Client: Which surface of the target, a DUF1934 domain-containing protein from Evtepia sp., does this 83-residue minibinder cover?
Target: MEKPVIISIKSTQNMDGQEDTIELVTQGVLRHSEEEGFALVYPESELTGLEGTLTTFRIAPDRITLLREGTINSEMIFEEGQKHFSLYETPFGGLMLGVNTHRAKARIGEGGGSLSIRYALEADSQLIGENAFEIQVTEPTLDQRAPLDQAL
Starting binder: MLRVRVLPELEDDDEYRLYVFRLDGEEFIVFVPLDDGDDVLEFNAEDLKLKDEYVDENGRRVKHYELVNDDGKVVELEVVPLI

Co-folded model of the target and the binder:
């Protein structure tokens, strides 16, 4: 199954003593198969800082995987109780980031639902930031601007 | 992630919720004031003007933009990719 959805993503990033928050409301795709489970797919943009990148959240029973493909390529695994490492490419070379997951919950069905992810990032075993995603997935309406009107 | 540098015409109480809407091939950034008495500001992403970019301490490529809307309001944004 694969269908269009509206994805609302509230992202919070606490790095360098500064908290930044944005809400993204975008058209995207909800996929479901017995082999892979649920996945959310949407293109990034210049205003998200990830232009040319396709983002996928893969949802499995015990983990959520954030995959970025395109201009930026990365894979980040969110699993409570298990530290994972992600290669983050910089102009000066690759940086191996530790990902400590405080929360990774999903309530997703074929009609949509929600994800909640909270994690800490480490470089060289030093905490460099704490980040969060709060994601809502809904079916599109006939009025393409309805998500904007509801936010106002 | 977006960091907003407030210009004088936005000096009023100065806190906004920021939304990026990507709907049917168009992209907007909307500033919704926390105080209901202030105006909502909308800017089309096609009007982004890149002013500067740098790589920060954490290896993130940060870009600094200027936006002007149809009413002549000007904002400056730092776009910081979420890791």
């Amino acid at each position: 199954m694969e269908k269009p959805v509206i994805i609302s993503i509230k992202s919070t990033q606490n790095m360098d003593g500064q908290e930044d928050t944005i809400e993204l409301v975008t058209q995207g795709v909800l996929r479901h198969s017995e082999e892979e489970g649920f996945a959310l797919v949407y293109p990034e943009s210049e205003l998200t800082g990830l232009e040319g990148t396709l983002t996928t959240f893969r949802i499995a029973p015990d983990r959520i995987t954030l995959l970025r493909e395109g201009t930026i390529n990365s894979e980040m695994i969110f699993e409570e109780g298990q530290k994972h490492f992600s290669l983050y490419e910089t102009p000066f070379g690759g940086l191996m980031l530790g990902v400590n997951t405080h929360r990774a919950k999903a309530r997703i069905g074929e009609g949509g639902g929600s994800l909640s992810i909270r994690y800490a990032l480490e470089a060289d075993s030093q905490l460099i930031g704490e980040n969060a995603f709060e994601i809502q997935v809904t079916e599109p309406t006939l009025d393409q601007r309805a998500p904007l009107d509801q936010a106002l | 992630m977006l960091r907003v540098r407030v210009l004088p015409e936005l000096e009023d109480d100065d806190e906004y919720r920021l939304y990026v809407f990507r709907l049917d091939g168009e992209e907007f950034i909307v500033f919704v004031p926390l105080d209901d008495g202030d105006d909502v500001l909308e800017f089309n992403a096609e009007d982004l003007k890149l002013k500067d970019e740098y790589v920060d301490e954490n290896g993130r490529r940060v870009k600094h933009y200027e936006l002007v809307n149809d009413d002549g309001k000007v904002v400056e944004l730092e776009v910081v990719p979420l890791i």

Consultant: It pairs with the target strand around E23 and V25, surrounds L47 on a short helix, and reaches the C-terminal tail and a patch near Q13 and Y88. All structures and outcomes here are a model's predictions, not laboratory measurements.

Client: The first design makes R3K and V79M in the binder. What happens?

Consultant: Predicted affinity falls sharply. Binder R3 had a salt bridge with target D20, and V79 lay against target L47. Neither replacement keeps a steady contact, and the binder docks differently. Either mutation could be responsible.

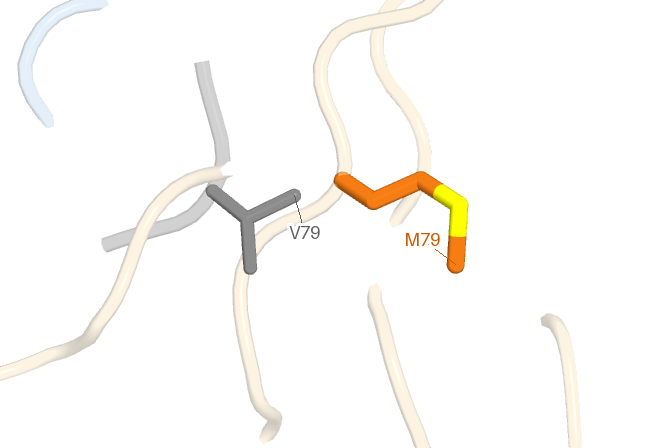
V79M, with the old binder overlaid on the new pose and no target residue near enough to draw; close-ups show old side chains gray, new ones orange and target residues blue. The close-ups each come from a single predicted structure, whose polar contacts are dashed; the text follows the consensus of the predictions, so the two can differ.

Client: Back on the starting sequence, what about L23D?

Consultant: It is expected to hurt badly. Binder L23 only grazes target Q27 and Q144, yet with aspartate the pose shifts and binder F21 loses target V25, L148 and A151. Aspartate suits strands poorly, so it may unsettle this one.

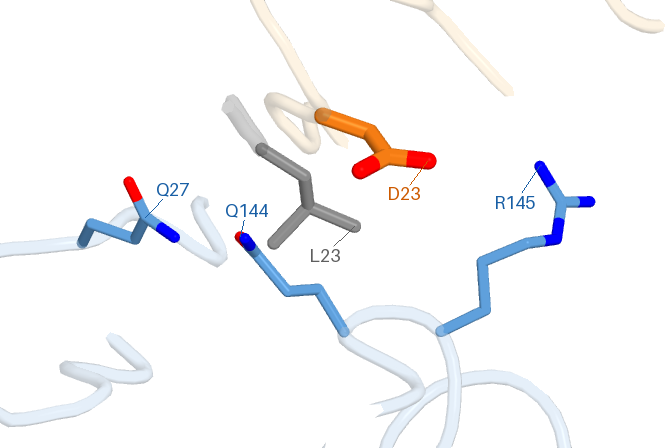
L23D with target Q27, Q144 and R145.

Client: And D24E with E42L?

Consultant: Predicted affinity holds about level, so neither is kept. Binder position 24 still bonds to target Q27 through its backbone, which needs no particular side chain. Position 42 gives up only a faint touch on target R145.

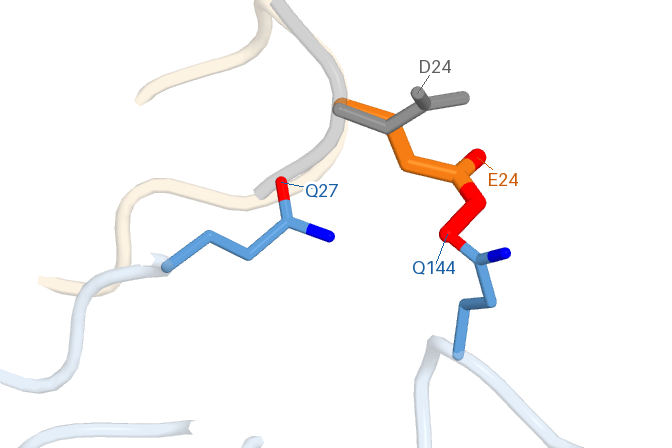
D24E with target Q27 and Q144.

Client: What does F21Y do?

Consultant: It is predicted to improve binding, making this the best design so far. The binder's ring stays against target V25 and L148, trading P147 and A151 for Q144 and R145. Tyrosine also hydrogen-bonds to the backbone of those last two, so its hydroxyl plausibly secures the target's tail.

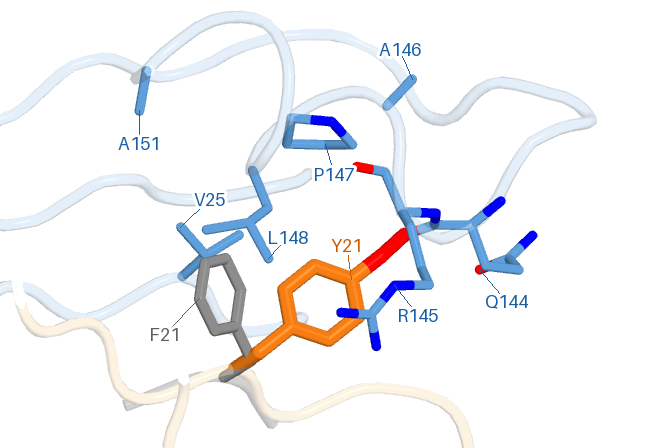
F21Y with target V25, Q144, R145 and L148.

Client: With Y21 in place, how does Y65F fare?

Consultant: This mutation is expected to hurt. The binder's ring still rests on target E46 but cannot hydrogen-bond to it, suggesting that the hydroxyl matters against this acidic side chain.

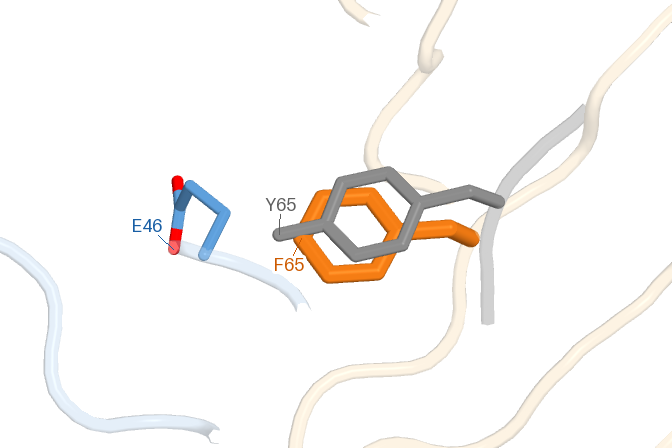
Y65F with target E46.

Client: What about L23V on the best design so far?

Consultant: Predicted affinity falls. Binder L23 now lies against target Q27 and Q144, while the shorter valine reaches only Q144. Valine suits strands, so lost reach seems the likelier cause.

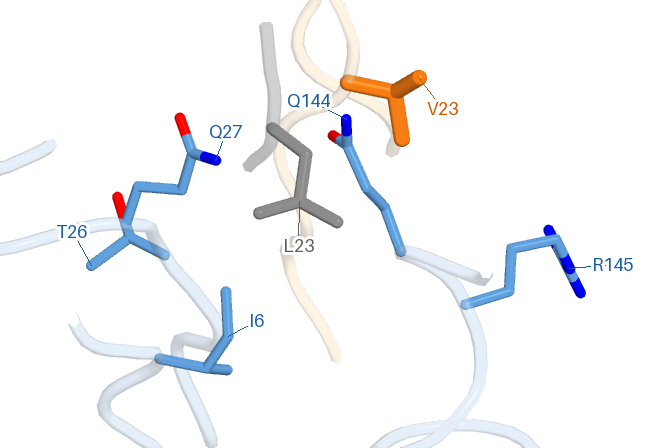
L23V with target Q27 and Q144.

Client: And L48I together with I83A?

Consultant: The pair is predicted to impair binding severely. Binder position 48 keeps target L47 but loses E46. At the binder's C-terminus, I83 nestled among target M15, Y88 and L121, and alanine loses all three. Vacating that hydrophobic pocket is probably costly, though the effects cannot be separated.

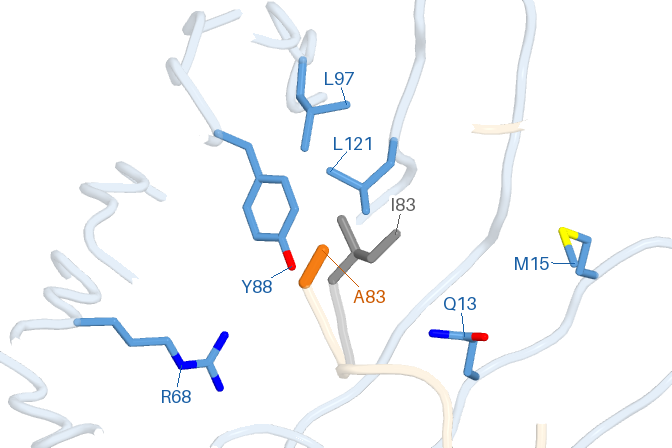
I83A with target M15, Y88 and L121.

Client: How do M1H and P81Y turn out?

Consultant: Predicted affinity drops steeply. Binder M1 stretched across target S11 to Q13 and D20 to I22, whereas histidine touches only F133. Binder Y81 hydrogen-bonds to the backbone of target E46 and L47, but proline's backbone bond to target Q13 disappears. The new contacts apparently cannot repay the losses.

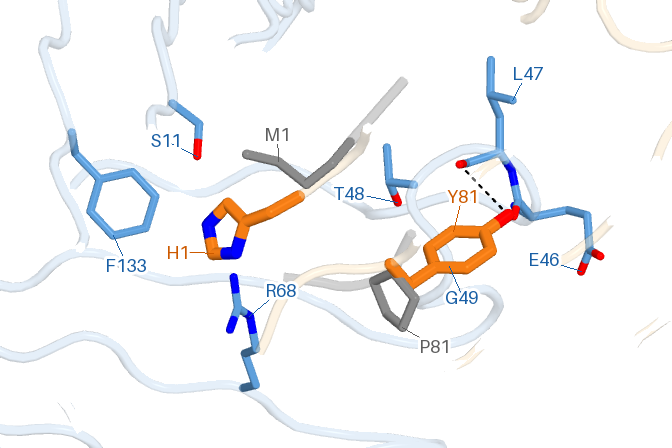
M1H and P81Y with target S11, E46, L47 and F133.

Client: What follows from E27W and F28I?

Consultant: They are expected to hurt a great deal. Binder W27 lies against target L24, S45 and L47 but lacks glutamate's hydrogen bond to S45. Position 28 loses a marginal contact with target R145. Extra bulk may be a poor substitute for that bond, although either mutation could be at fault.

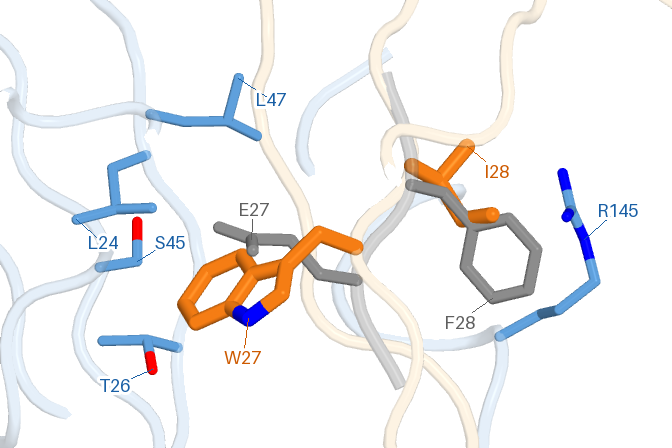
E27W and F28I with target L24, S45, L47 and R145.

Client: And I29Y alone?

Consultant: It is predicted to impair binding. Both binder residues touch target L47, so the local contacts offer little explanation. Binder M1 loses target S11 to Q13, but that also happens in several unrelated designs.

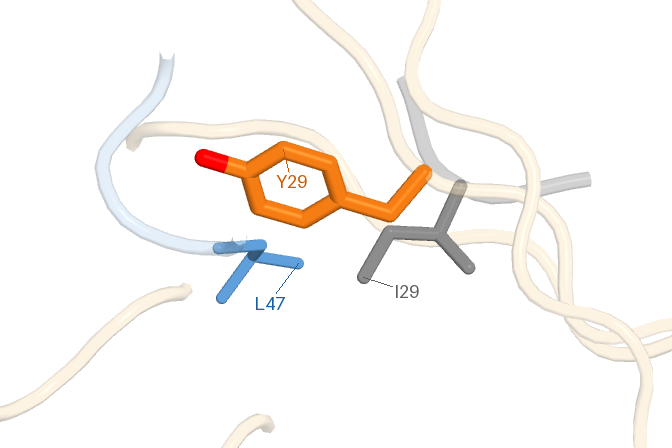
I29Y with target L47.

Client: What about R22K?

Consultant: Predicted affinity falls a long way. Binder R22 lay against target L24, T26 and P43, hydrogen-bonding to T26 and the P43 backbone. Lysine keeps the strand pairing but replaces the rest with a bond to the target's E44 backbone. Arginine's broad, flat tip seems to supply what charge alone cannot.

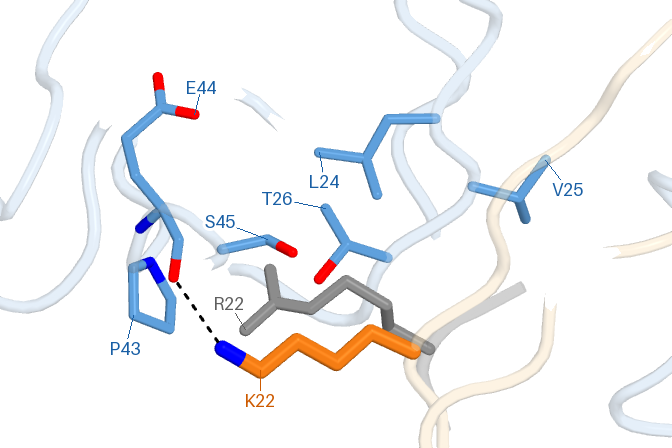
R22K with target L24, T26, P43 and E44.

Client: How about D24G with R60M?

Consultant: Together they are expected to hurt. Glycine in the binder's loop loses the hydrogen bonds to target Q27. Binder position 60 exchanges target M15 and a salt bridge with D20 for contact with Y88. Lost polar bonds or a floppier loop could explain it.

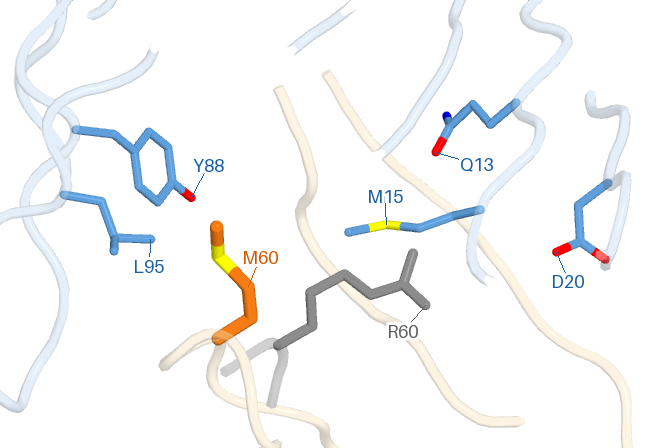
R60M with target M15, D20 and Y88.

Client: What do Y19I and L82Q give?

Consultant: Predicted affinity rises, and this becomes the best design so far. Binder I19 keeps target E23 while releasing L148 and A151. Binder Q82 stays against target Q13 and F133 and adds hydrogen bonds to S11 and the A132 backbone. An amide appears well suited to this partly polar patch, but neither mutation is tested alone.

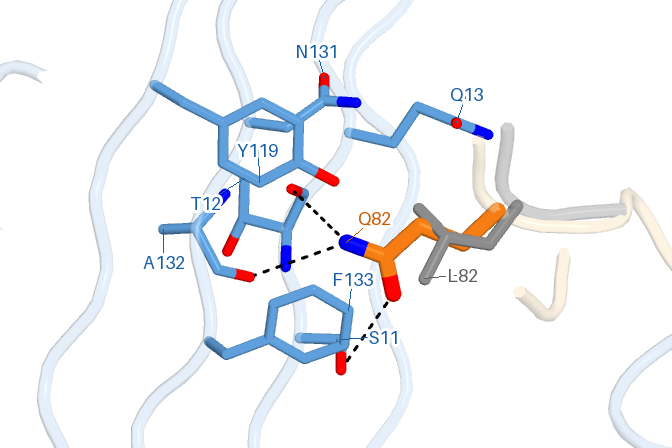
L82Q with target S11, Q13, A132 and F133.

Client: Building on that, what does V79I do?

Consultant: Predicted affinity barely moves, and valine stays. The binder's isoleucine loses target T48 but keeps L47, so either branched side chain seems adequate.

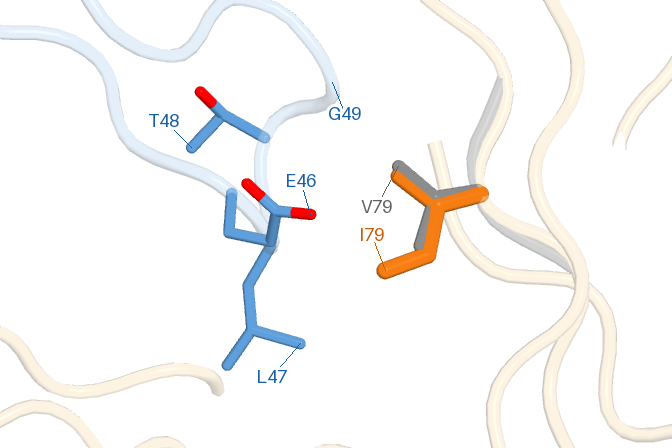
V79I with target L47 and T48.

Client: And L23D in this newer background?

Consultant: It is predicted to impair binding here too. The binder's aspartate keeps target Q144 but loses Q27, and neighbouring binder Y21 and R22 lose target V25 and L24. As with valine, a shorter side chain seems to fit less well.

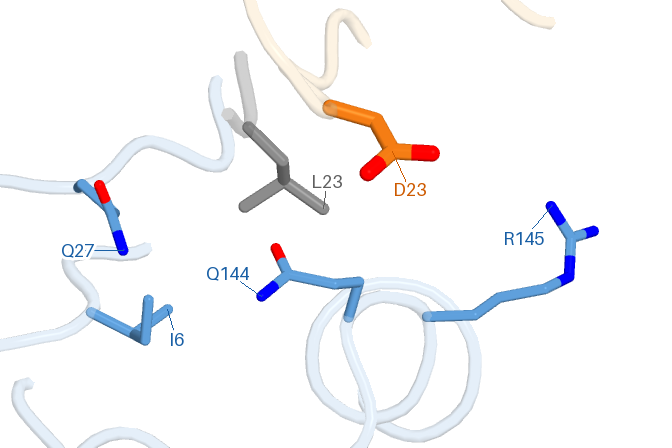
L23D with target Q27 and Q144.

Client: What happens with V20I?

Consultant: It is expected to make little difference and is not kept. Either binder residue touches target I22, L24 and L47 and pairs with the E23 and V25 backbone. The extra carbon apparently fits without adding much.

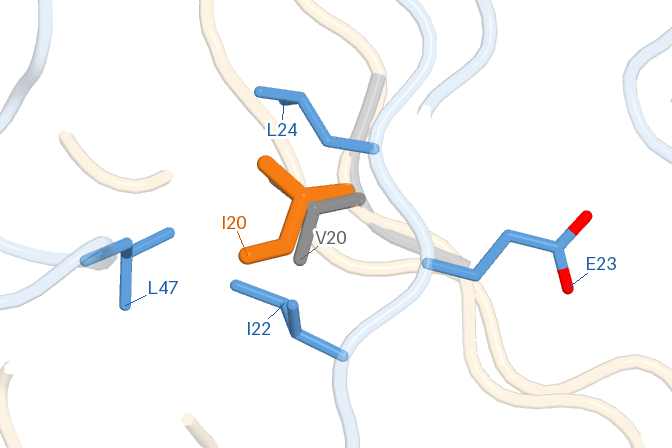
V20I with target I22, E23, L24 and L47.

Client: And I83E?

Consultant: Predicted affinity falls heavily. The binder's glutamate keeps target Y88 but loses M15, L121 and the backbone's bonds to target Q13, Y119 and N131. A charged side chain is probably unwelcome in this hydrophobic pocket.

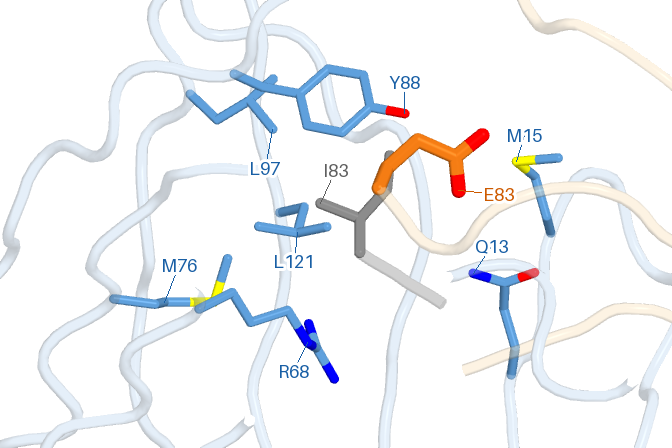
I83E with target M15, Y88 and L121.

Client: Which design is best overall?

Consultant: The one carrying Y19I, F21Y and L82Q. Its interface is confidently modelled and its predicted affinity exceeds the start's, although Y21's hydrogen bonds to the target's tail no longer appear.
Final binder: MLRVRVLPELEDDDEYRLIVYRLDGEEFIVFVPLDDGDDVLEFNAEDLKLKDEYVDENGRRVKHYELVNDDGKVVELEVVPQI

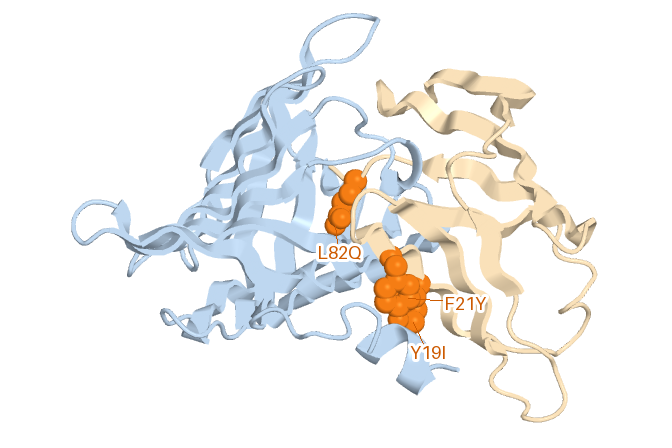
The final complex, with the target pale blue, the binder pale orange and the side chains that differ from the start as orange spheres.

Client: So what does this target want from a binder?

Consultant: The predictions favor a binder strand paired with target E23 to Q27, carrying valine or isoleucine at 20, tyrosine at 21, arginine at 22 and leucine at 23. Around target L47 they favor aliphatic side chains at binder 29 and 79, with Y65 hydrogen-bonding to target E46. Binder I83 suits the pocket of target M15, Y88 and L121.

Support for binder I19 and Q82, and for retaining M1, R3, E27 and P81, comes from paired mutations and is less certain. The predictions argue against shortening binder 23, putting lysine at 22 or tyrosine at 29, removing the hydroxyl at 65, and placing an acidic side chain at 83.